Shaping a minibinder against ABHD11

The starting design is a 68-residue minibinder that rests a strand, a loop and a helix against its target, the sn-1-specific diacylglycerol lipase ABHD11 of Trichonephila inaurata madagascariensis.

Target sequence, possibly a single domain: MIILWIANISFSQLFFAPMKLAYKVFEPVNGSNTRLSPLIFLHGIALSKEYWGNIPQIIANNTGRKAYVPDTRNHGESFWSEEFNDQLLMEDLFCFMDDIKAPKAVLIGHSMGGFIACKATLTAVRNS

Starting design: MYIVFYPTPNGSPALIVYEDDDDDELTEEEVLLIAAAISALEALRESGDDDDDDEDEYILDDIDSVLN

In silico complex, binder last:
């Protein structure tokens, strides 16, 4: 459905295939509940997935949810691109969610990461 | 879809994005835990000049203190 919707827009030449983000995964020590949406931690500007330290593991353990901690474009171990804006950051997040097979997620963002999470949420609500 | 909760150094509210679905909803305790953990992390990053660096285990201890 979503892919078909994008293909109908005709501006597809402006959308490059999103590159994959580097990320860490934290499994709850007692196993993840696969019925629960995962956690996704989004770092702020000029930071990386390492900003979070052990927090994702703690939260994963206490919620039973798998935690994903990506580097956004131009940060950490993820790809670099001259194009850098909020739309692209949101699209990277949606693509990341598809890659990990998470149609829903708990988004936990710091600074820039919080803005990405808000934009993604409002966009998803509008399209639902 | 979930509400994102993120703290800032100035104490601005963090946003936790969640969907209102009984089976997949964060509990009130889980929301408070996330908020406390992020607030503690922000505090540690702000005060990094007063001791040695990169202490993940200290973050765990701080969170336990807040919750207990």
């Amino acid at each position: 459905m979503i892919i078909l919707w994008i293909a109908n827009i005709s501006f597809s030449q402006l959308f490059f295939a999103p590159m994959k983000l580097a990320y860490k995964v934290f499994e709850p020590v007692n196993g993840s509940n696969t019925r629960l949406s995962p956690l996704i931690f989004l770092h702020g500007i000029a930071l990386s997935k390492e900003y979070w330290g052990n927090i994702p593991q703690i939260i994963a353990n206490n919620t039973g949810r798998k935690a994903y901690v990506p580097d956004t474009r131009n940060h950490g171990e993820s790809f670099w691109s001259e194009e850098f804006n909020d739309q692209l950051l949101m699209e990277d997040l949606f693509c990341f969610m598809d890659d990990i097979k998470a149609p829903k997620a708990v988004l936990i963002g710091h600074s820039m990461g919080g803005f990405i999470a808000c934009k993604a949420t409002l966009t998803a609500v509008r399209n639902s | 879809m979930y509400i994102v909760f993120y703290p800032t150094p100035n104490g601005s509210p963090a946003l936790i994005v969640y969907e209102d679905d009984d089976d997949d909803e964060l509990t009130e305790e889980e929301v408070l835990l996330i908020a406390a953990a992020i607030s503690a992390l922000e505090a540690l990053r702000e005060s990094g000049d007063d001791d040695d660096d990169d202490e993940d285990e200290y973050i765990l201890d701080d969170i336990d203190s807040v919750l207990n």

The binder's first strand lays Tyr2, Val4 and Tyr6 across target Val106, Ile108 and His110. Its loop residue Asp24 pairs with target Arg65, and its first helix runs along target Tyr51, Ile55, Ile59 and Thr63. All structures and binding effects here are computed and await experimental confirmation.

Each candidate is made from the best design so far, and its mutations, always in the binder, carry forward only if predicted binding improves.

We begin with p.Tyr2His + p.Asp24Glu + p.Leu60Val. Tyr2 touches target Ala105 and Val106, Asp24 bonds to target Ser37 and Arg65, and Leu60 touches target Ile58. The variant is predicted to bind less tightly than the starting design. It has no reliable modelled placement, so contacts cannot tell us why.

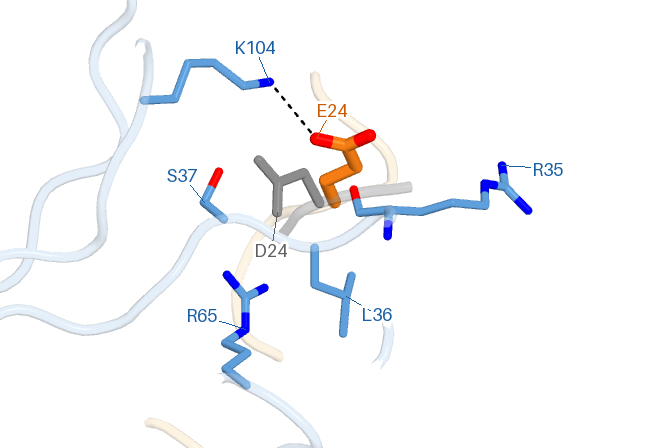
Close-up of p.Asp24Glu, with the old side chain gray, the new one orange, and target residues including Ser37 and Arg65 blue. Here and below, any dashes link polar atoms that lie close in one sampled model; the discussion ignores those that don't recur across predictions.

Next comes p.Leu15Val + p.Leu33Met + p.Ile38His. Leu15 has no steady partner, Leu33 touches target Ile59 and Asn62, and Ile38 touches target Ile108. Set against the starting design, its predicted binding is far superior, and all three mutations carry forward.

The binder shifts, and its second strand forms backbone hydrogen bonds from Pro13, Val15 and Val17 to target Ser111, Gly109 and Leu107, respectively. Val15 also meets target Gly114 and Cys118. His38 hydrogen-bonds to target Tyr51 and His110, while Met33 keeps leucine's partners. Valine favors strands and histidine suits polar aromatic neighbors, so both may help, though neither is tested alone.

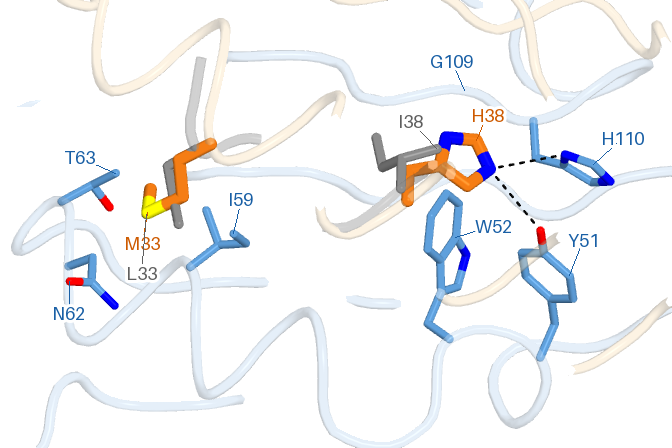
Mutations p.Ile38His + p.Leu33Met with target Tyr51, Trp52, Ile59, Asn62 and His110.

In p.Pro13Ile + p.Ala14Leu, the old proline pairs with the backbone of target Ser111, and the alanine grazes target Gly109. The pair improves predicted affinity, giving a new best design so far. Ile13 keeps the backbone bond, Leu14 reaches target Trp52, and binder Ser12 replaces His38 in bonding to target His110. Removing proline may regularize the strand, and leucine may help by covering the aromatic ring.

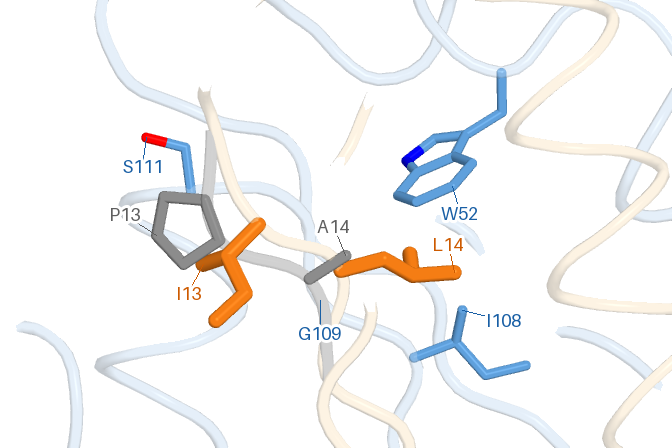
Mutations p.Pro13Ile + p.Ala14Leu with target Trp52, Gly109 and Ser111.

Consider p.Glu42Asp + p.Asp61Asn + p.Asp64Asn. Glu42 hydrogen-bonds to target Tyr51, while neither aspartate has a steady partner. Modelled binding parallels the best design so far, which stays. The shorter Asp42 only brushes target Tyr51 and His110, suggesting that the hydrogen bond is dispensable.

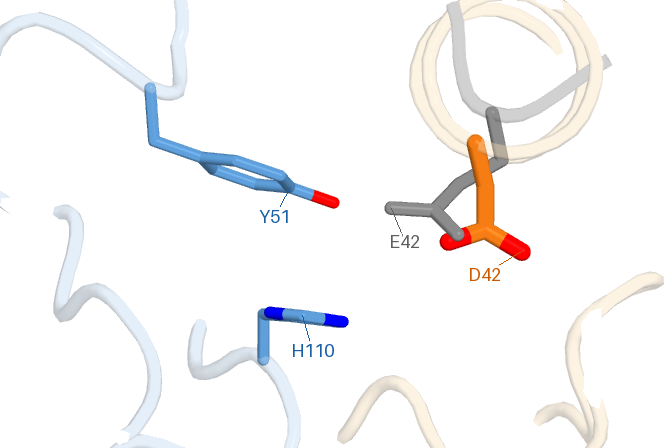
Mutation p.Glu42Asp beside target Tyr51 and His110.

The candidate p.Met33Leu + p.Asp52Glu changes a methionine lying against target Ile59 and Asn62 and a loop residue without steady contacts. The takeaway is that predicted binding deteriorates sharply. No dependable placement emerges. Methionine's flexibility may suit the shifted interface better than the original leucine, but the loop mutation cannot be excluded.

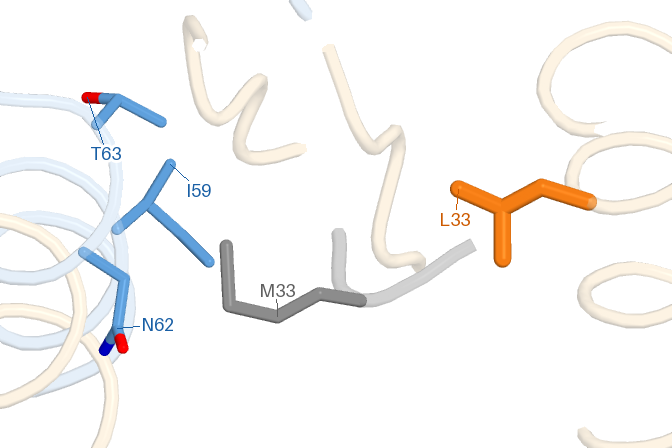
Mutation p.Met33Leu, overlaid on the earlier pose, with target Ile59, Asn62 and Thr63.

In p.Phe5Met + p.Ile16Ala, Phe5 starts against target Cys118, and Ile16 skims target Val106 through Ile108. Against the best design so far, the variant loses heavily on predicted affinity. Met5 has no steady partner, and the binder moves, bringing its second strand to target Leu4 and Ile6. The old side chains may help hold that strand in register.

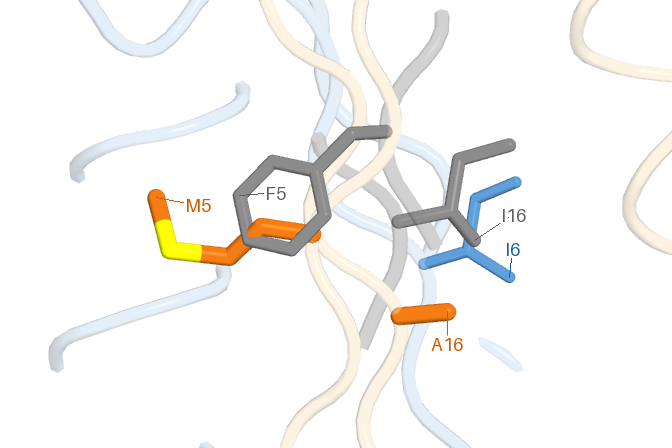
Mutations p.Ile16Ala + p.Phe5Met with target Ile6, the old binder overlaid on the new pose.

Now take p.Leu14Tyr + p.Leu41Arg. Both leucines touch target Trp52, and Leu41 also meets target Ile55. The modelled complex binds far less tightly than the best design so far. Arg41 keeps those partners and bonds to the backbone of target Tyr51, but Tyr14 moves to target Leu4, and the shifted binder's first strand leaves target Cys118 and Thr121. The tryptophan patch may prefer compact, nonpolar neighbors.

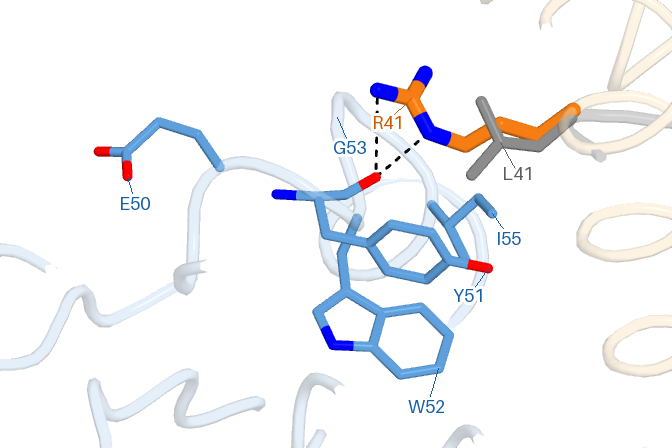
Mutation p.Leu41Arg near target Tyr51, Trp52 and Ile55.

With p.Glu19Lys + p.Glu25Phe + p.Glu57Tyr, three acids change. Glu19 touches target Lys104, Glu25 grazes target Arg65, and Glu57 has no steady partner. Computed binding is inferior to that of the best design so far. Lys19 scarcely reaches target Lys104, which now forms salt bridges with binder Asp21 and Asp24, and Phe25 bonds through its backbone to target Arg65. Losing negative charge beside these basic residues may outweigh the gains.

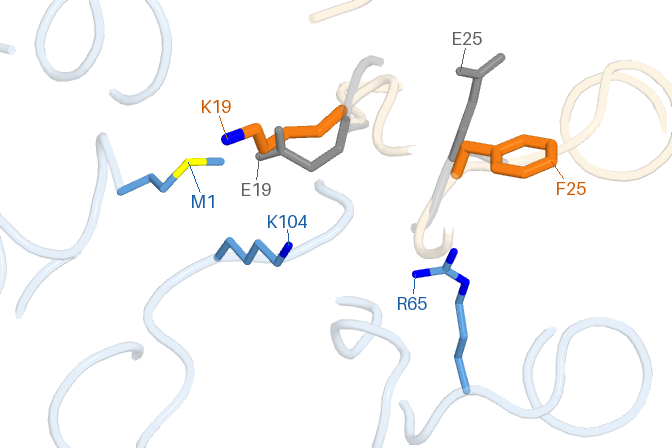
Mutations p.Glu19Lys + p.Glu25Phe near target Arg65 and Lys104.

In p.Ile16Tyr + p.Leu26Lys, Ile16 lies lightly along the target strand, and Leu26 rests on target Arg65 and Val106. The pair greatly weakens predicted affinity, and the placement becomes uncertain. Tyrosine might fit poorly, or lysine might be repelled by the target's arginine.

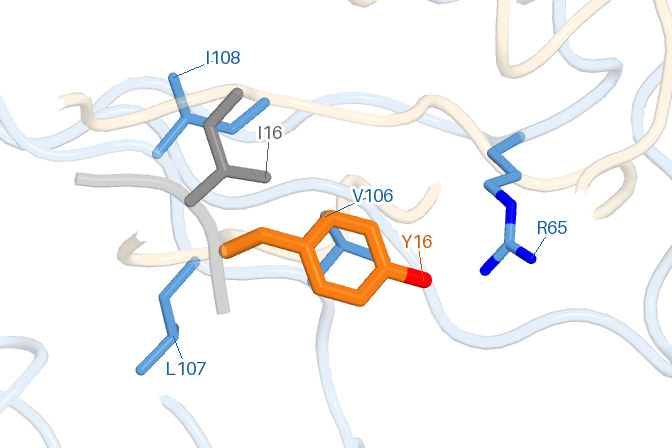
Mutation p.Ile16Tyr, overlaid on the earlier pose, with target Val106, Leu107 and Ile108.

The candidate p.Ile3Leu + p.Leu14Lys alters residues touching target Thr121 and Trp52, respectively. Its modelled binding falls far short of the best design so far, with no trustworthy placement. A charge beside the tryptophan is a plausible cause, consistent with the earlier tyrosine at binder position 14, although neither mutation came alone.

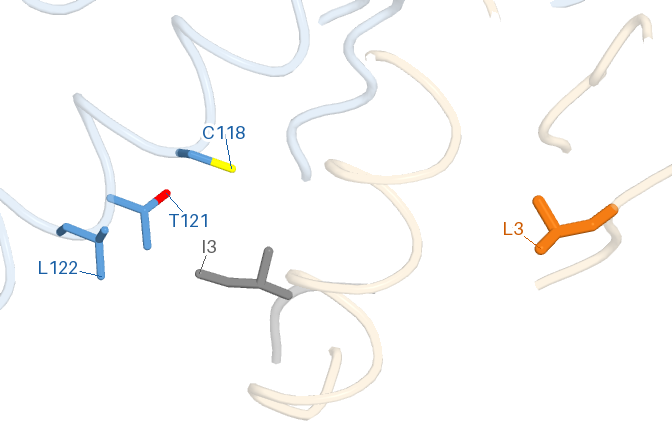
Mutation p.Ile3Leu, overlaid on the earlier pose, with target Cys118, Thr121 and Leu122.

Next is p.Ile16Val + p.Glu42Gln + p.Arg45Ser. Ile16 skims the target strand, while Glu42 and Arg45 hydrogen-bond to target Tyr51. Here predicted binding deteriorates greatly. Gln42 keeps its bond, Ser45 loses contact, and the binder shifts until Leu14 meets target Leu4 and Ile6. A similar move accompanied alanine at binder position 16, so shrinking it may matter, as may losing the arginine.

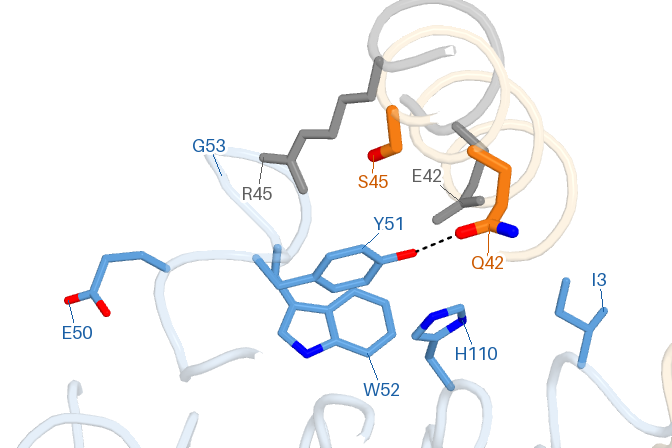
Mutations p.Glu42Gln + p.Arg45Ser near target Tyr51, Trp52 and His110.

In p.Val17Ile + p.Glu46Ala, Val17 touches target Leu107 and Thr121, and Glu46 has no steady partner. The variant ties with the best design so far on predicted affinity and is set aside. Ile17 retains the backbone bond to target Leu107 and reaches target Ala117 and Cys118, while binder Ile3 leaves target Thr121. These changes may cancel.

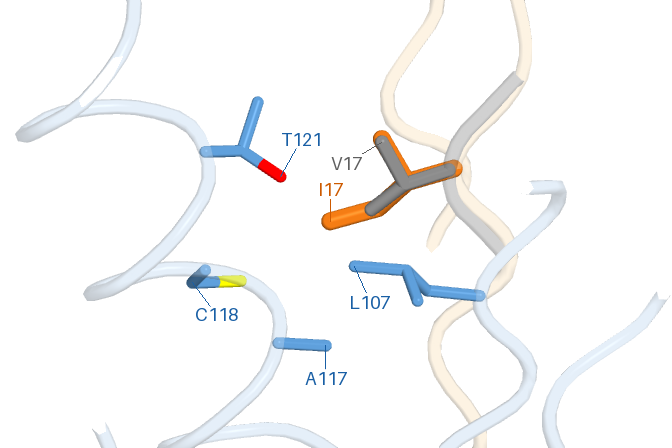
Mutation p.Val17Ile among target Leu107, Ala117, Cys118 and Thr121.

Consider p.Tyr18Phe + p.Glu30Gln + p.Ala37Leu, whose original residues touch target Val106, Thr63 and Ile55, respectively. The variant is predicted to bind much less tightly than the best design so far and cannot be placed reliably. Leucine may crowd the meeting of the two helices, but the cause remains unresolved.

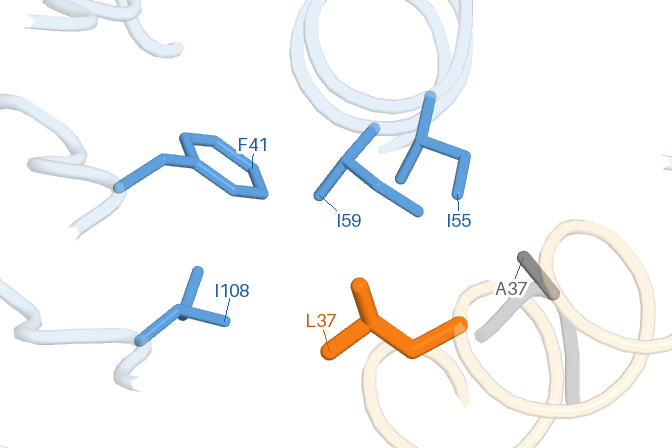
Mutation p.Ala37Leu, overlaid on the earlier pose, with target Phe41, Ile55, Ile59 and Ile108.

In p.Ser12Glu + p.Ile13Arg, the serine bonds to target His110 and the isoleucine pairs with target Ser111. Computed binding is indistinguishable from that of the best design so far. Glu12 now hydrogen-bonds to target Ser111, and Arg13 preserves the backbone pairing, which probably explains why such a different side chain is tolerated.

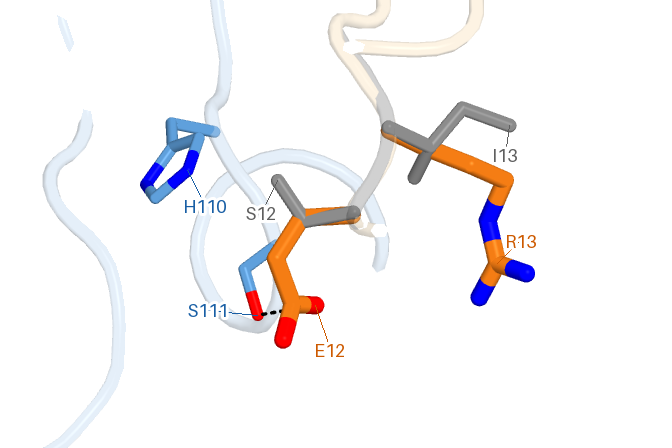
Mutations p.Ile13Arg + p.Ser12Glu beside target His110 and Ser111.

With p.Glu25Leu + p.Asp64Phe, we change an acid grazing target Arg65 and another without a steady partner. This leaves predicted affinity about as it is. Leu25 remains marginal, Phe64 meets target Ile58, and binder Glu42 loses its bond to target Tyr51. An added hydrophobic contact evidently need not bring a net gain.

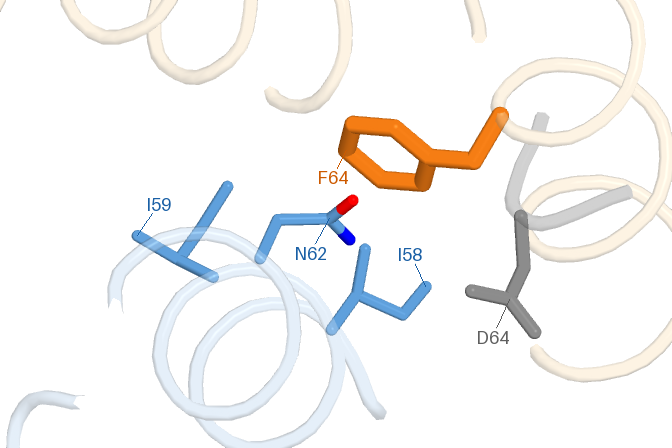
Mutation p.Asp64Phe near target Ile58, Ile59 and Asn62.

Take p.Ser12Gln + p.Leu60Ala. Ser12 bonds to target His110, while Leu60 has no steady contact in the current design. Modelled binding parallels the best design so far. Gln12 touches target Ser111 and Ala60 touches target Asn54, again suggesting that the serine's hydrogen bond is optional.

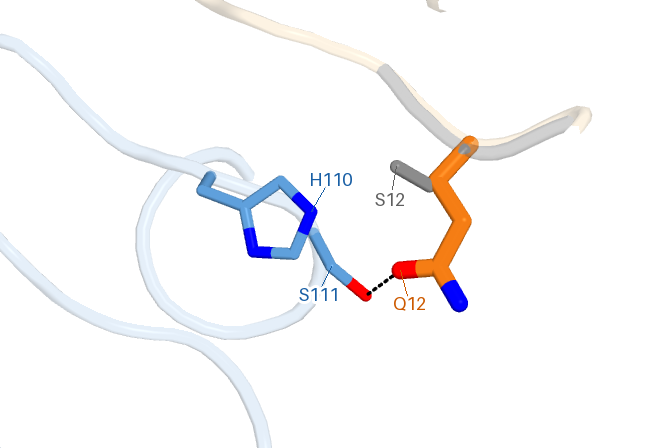
Mutation p.Ser12Gln beside target His110 and Ser111.

In p.Leu26Ile + p.Glu30Arg + p.Arg45Met, Leu26 starts on target Arg65 and Val106, Glu30 on target Thr63, and Arg45 on target Tyr51. The takeaway is a steep drop in predicted binding, with no reliable placement. Methionine cannot supply arginine's side-chain hydrogen bond, and Arg30 may repel target Arg65, but both explanations are tentative.

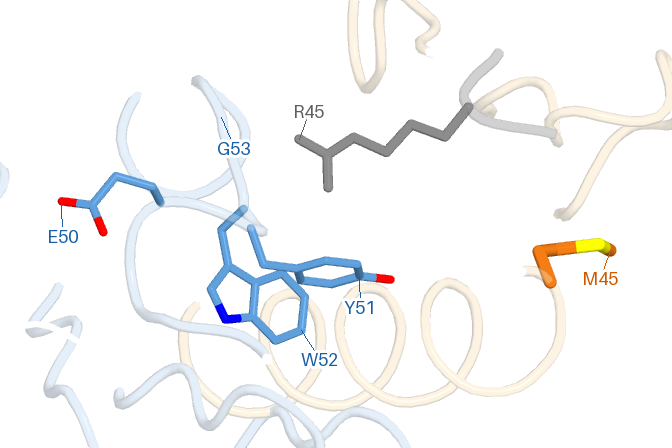
Mutation p.Arg45Met, overlaid on the earlier pose, with target Glu50, Tyr51 and Trp52.

The candidate p.Glu57Leu + p.Asp61Glu + p.Leu67Gln changes second-helix residues that lack steady target contacts. It ties with the best design so far on predicted affinity. The replacements find no partners either, so these positions probably contribute little.

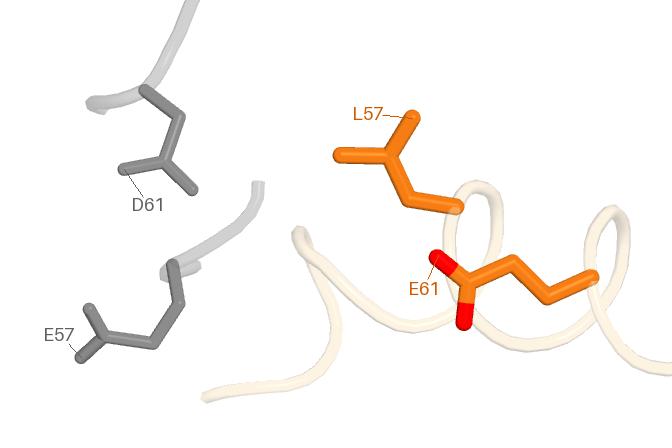
Mutations p.Asp61Glu + p.Glu57Leu, the old binder overlaid on the new pose, with no target residue near enough to draw.

The best design overall is p.Pro13Ile + p.Ala14Leu + p.Leu15Val + p.Leu33Met + p.Ile38His. It is predicted to bind far better than the start, with a confidently modelled interface.

Final sequence: MYIVFYPTPNGSILVIVYEDDDDDELTEEEVLMIAAAHSALEALRESGDDDDDDEDEYILDDIDSVLN

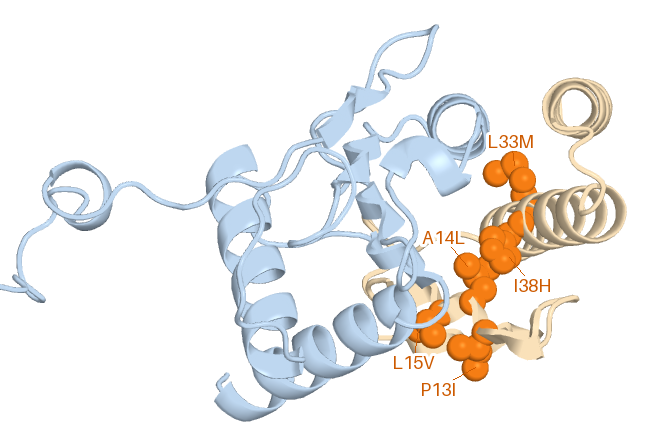
The whole final complex, with the target pale blue, the binder pale orange, and side chains that differ from the start as orange spheres.

The predictions favor a binder whose second strand pairs with target Ser111, Gly109 and Leu107 through the backbone at positions 13, 15 and 17. Position 13 accepts isoleucine or arginine, valine suits 15, and 17 takes valine or isoleucine. Around target Trp52 they favor nonpolar Leu14 and Leu41, and at target Tyr51 the hydrogen-bonding side chains of His38 and Arg45. Flexible Met33, hydrophobic Ile34 and small Ala37 line the target helix. Acidic Glu19 and Asp24 face target Lys104 and Arg65, with Leu26 covering target Val106.

The predictions argue against resizing binder Ile16 despite its light contacts, placing polar or charged groups at 14 or 41, enlarging 37, replacing Arg45, or adding positive charge at 19, 26 or 30. Because the mutations came in groups, each preference is an inference. Binder positions 12 and 42 and much of the second helix appear tolerant, though changing them brings no predicted gain.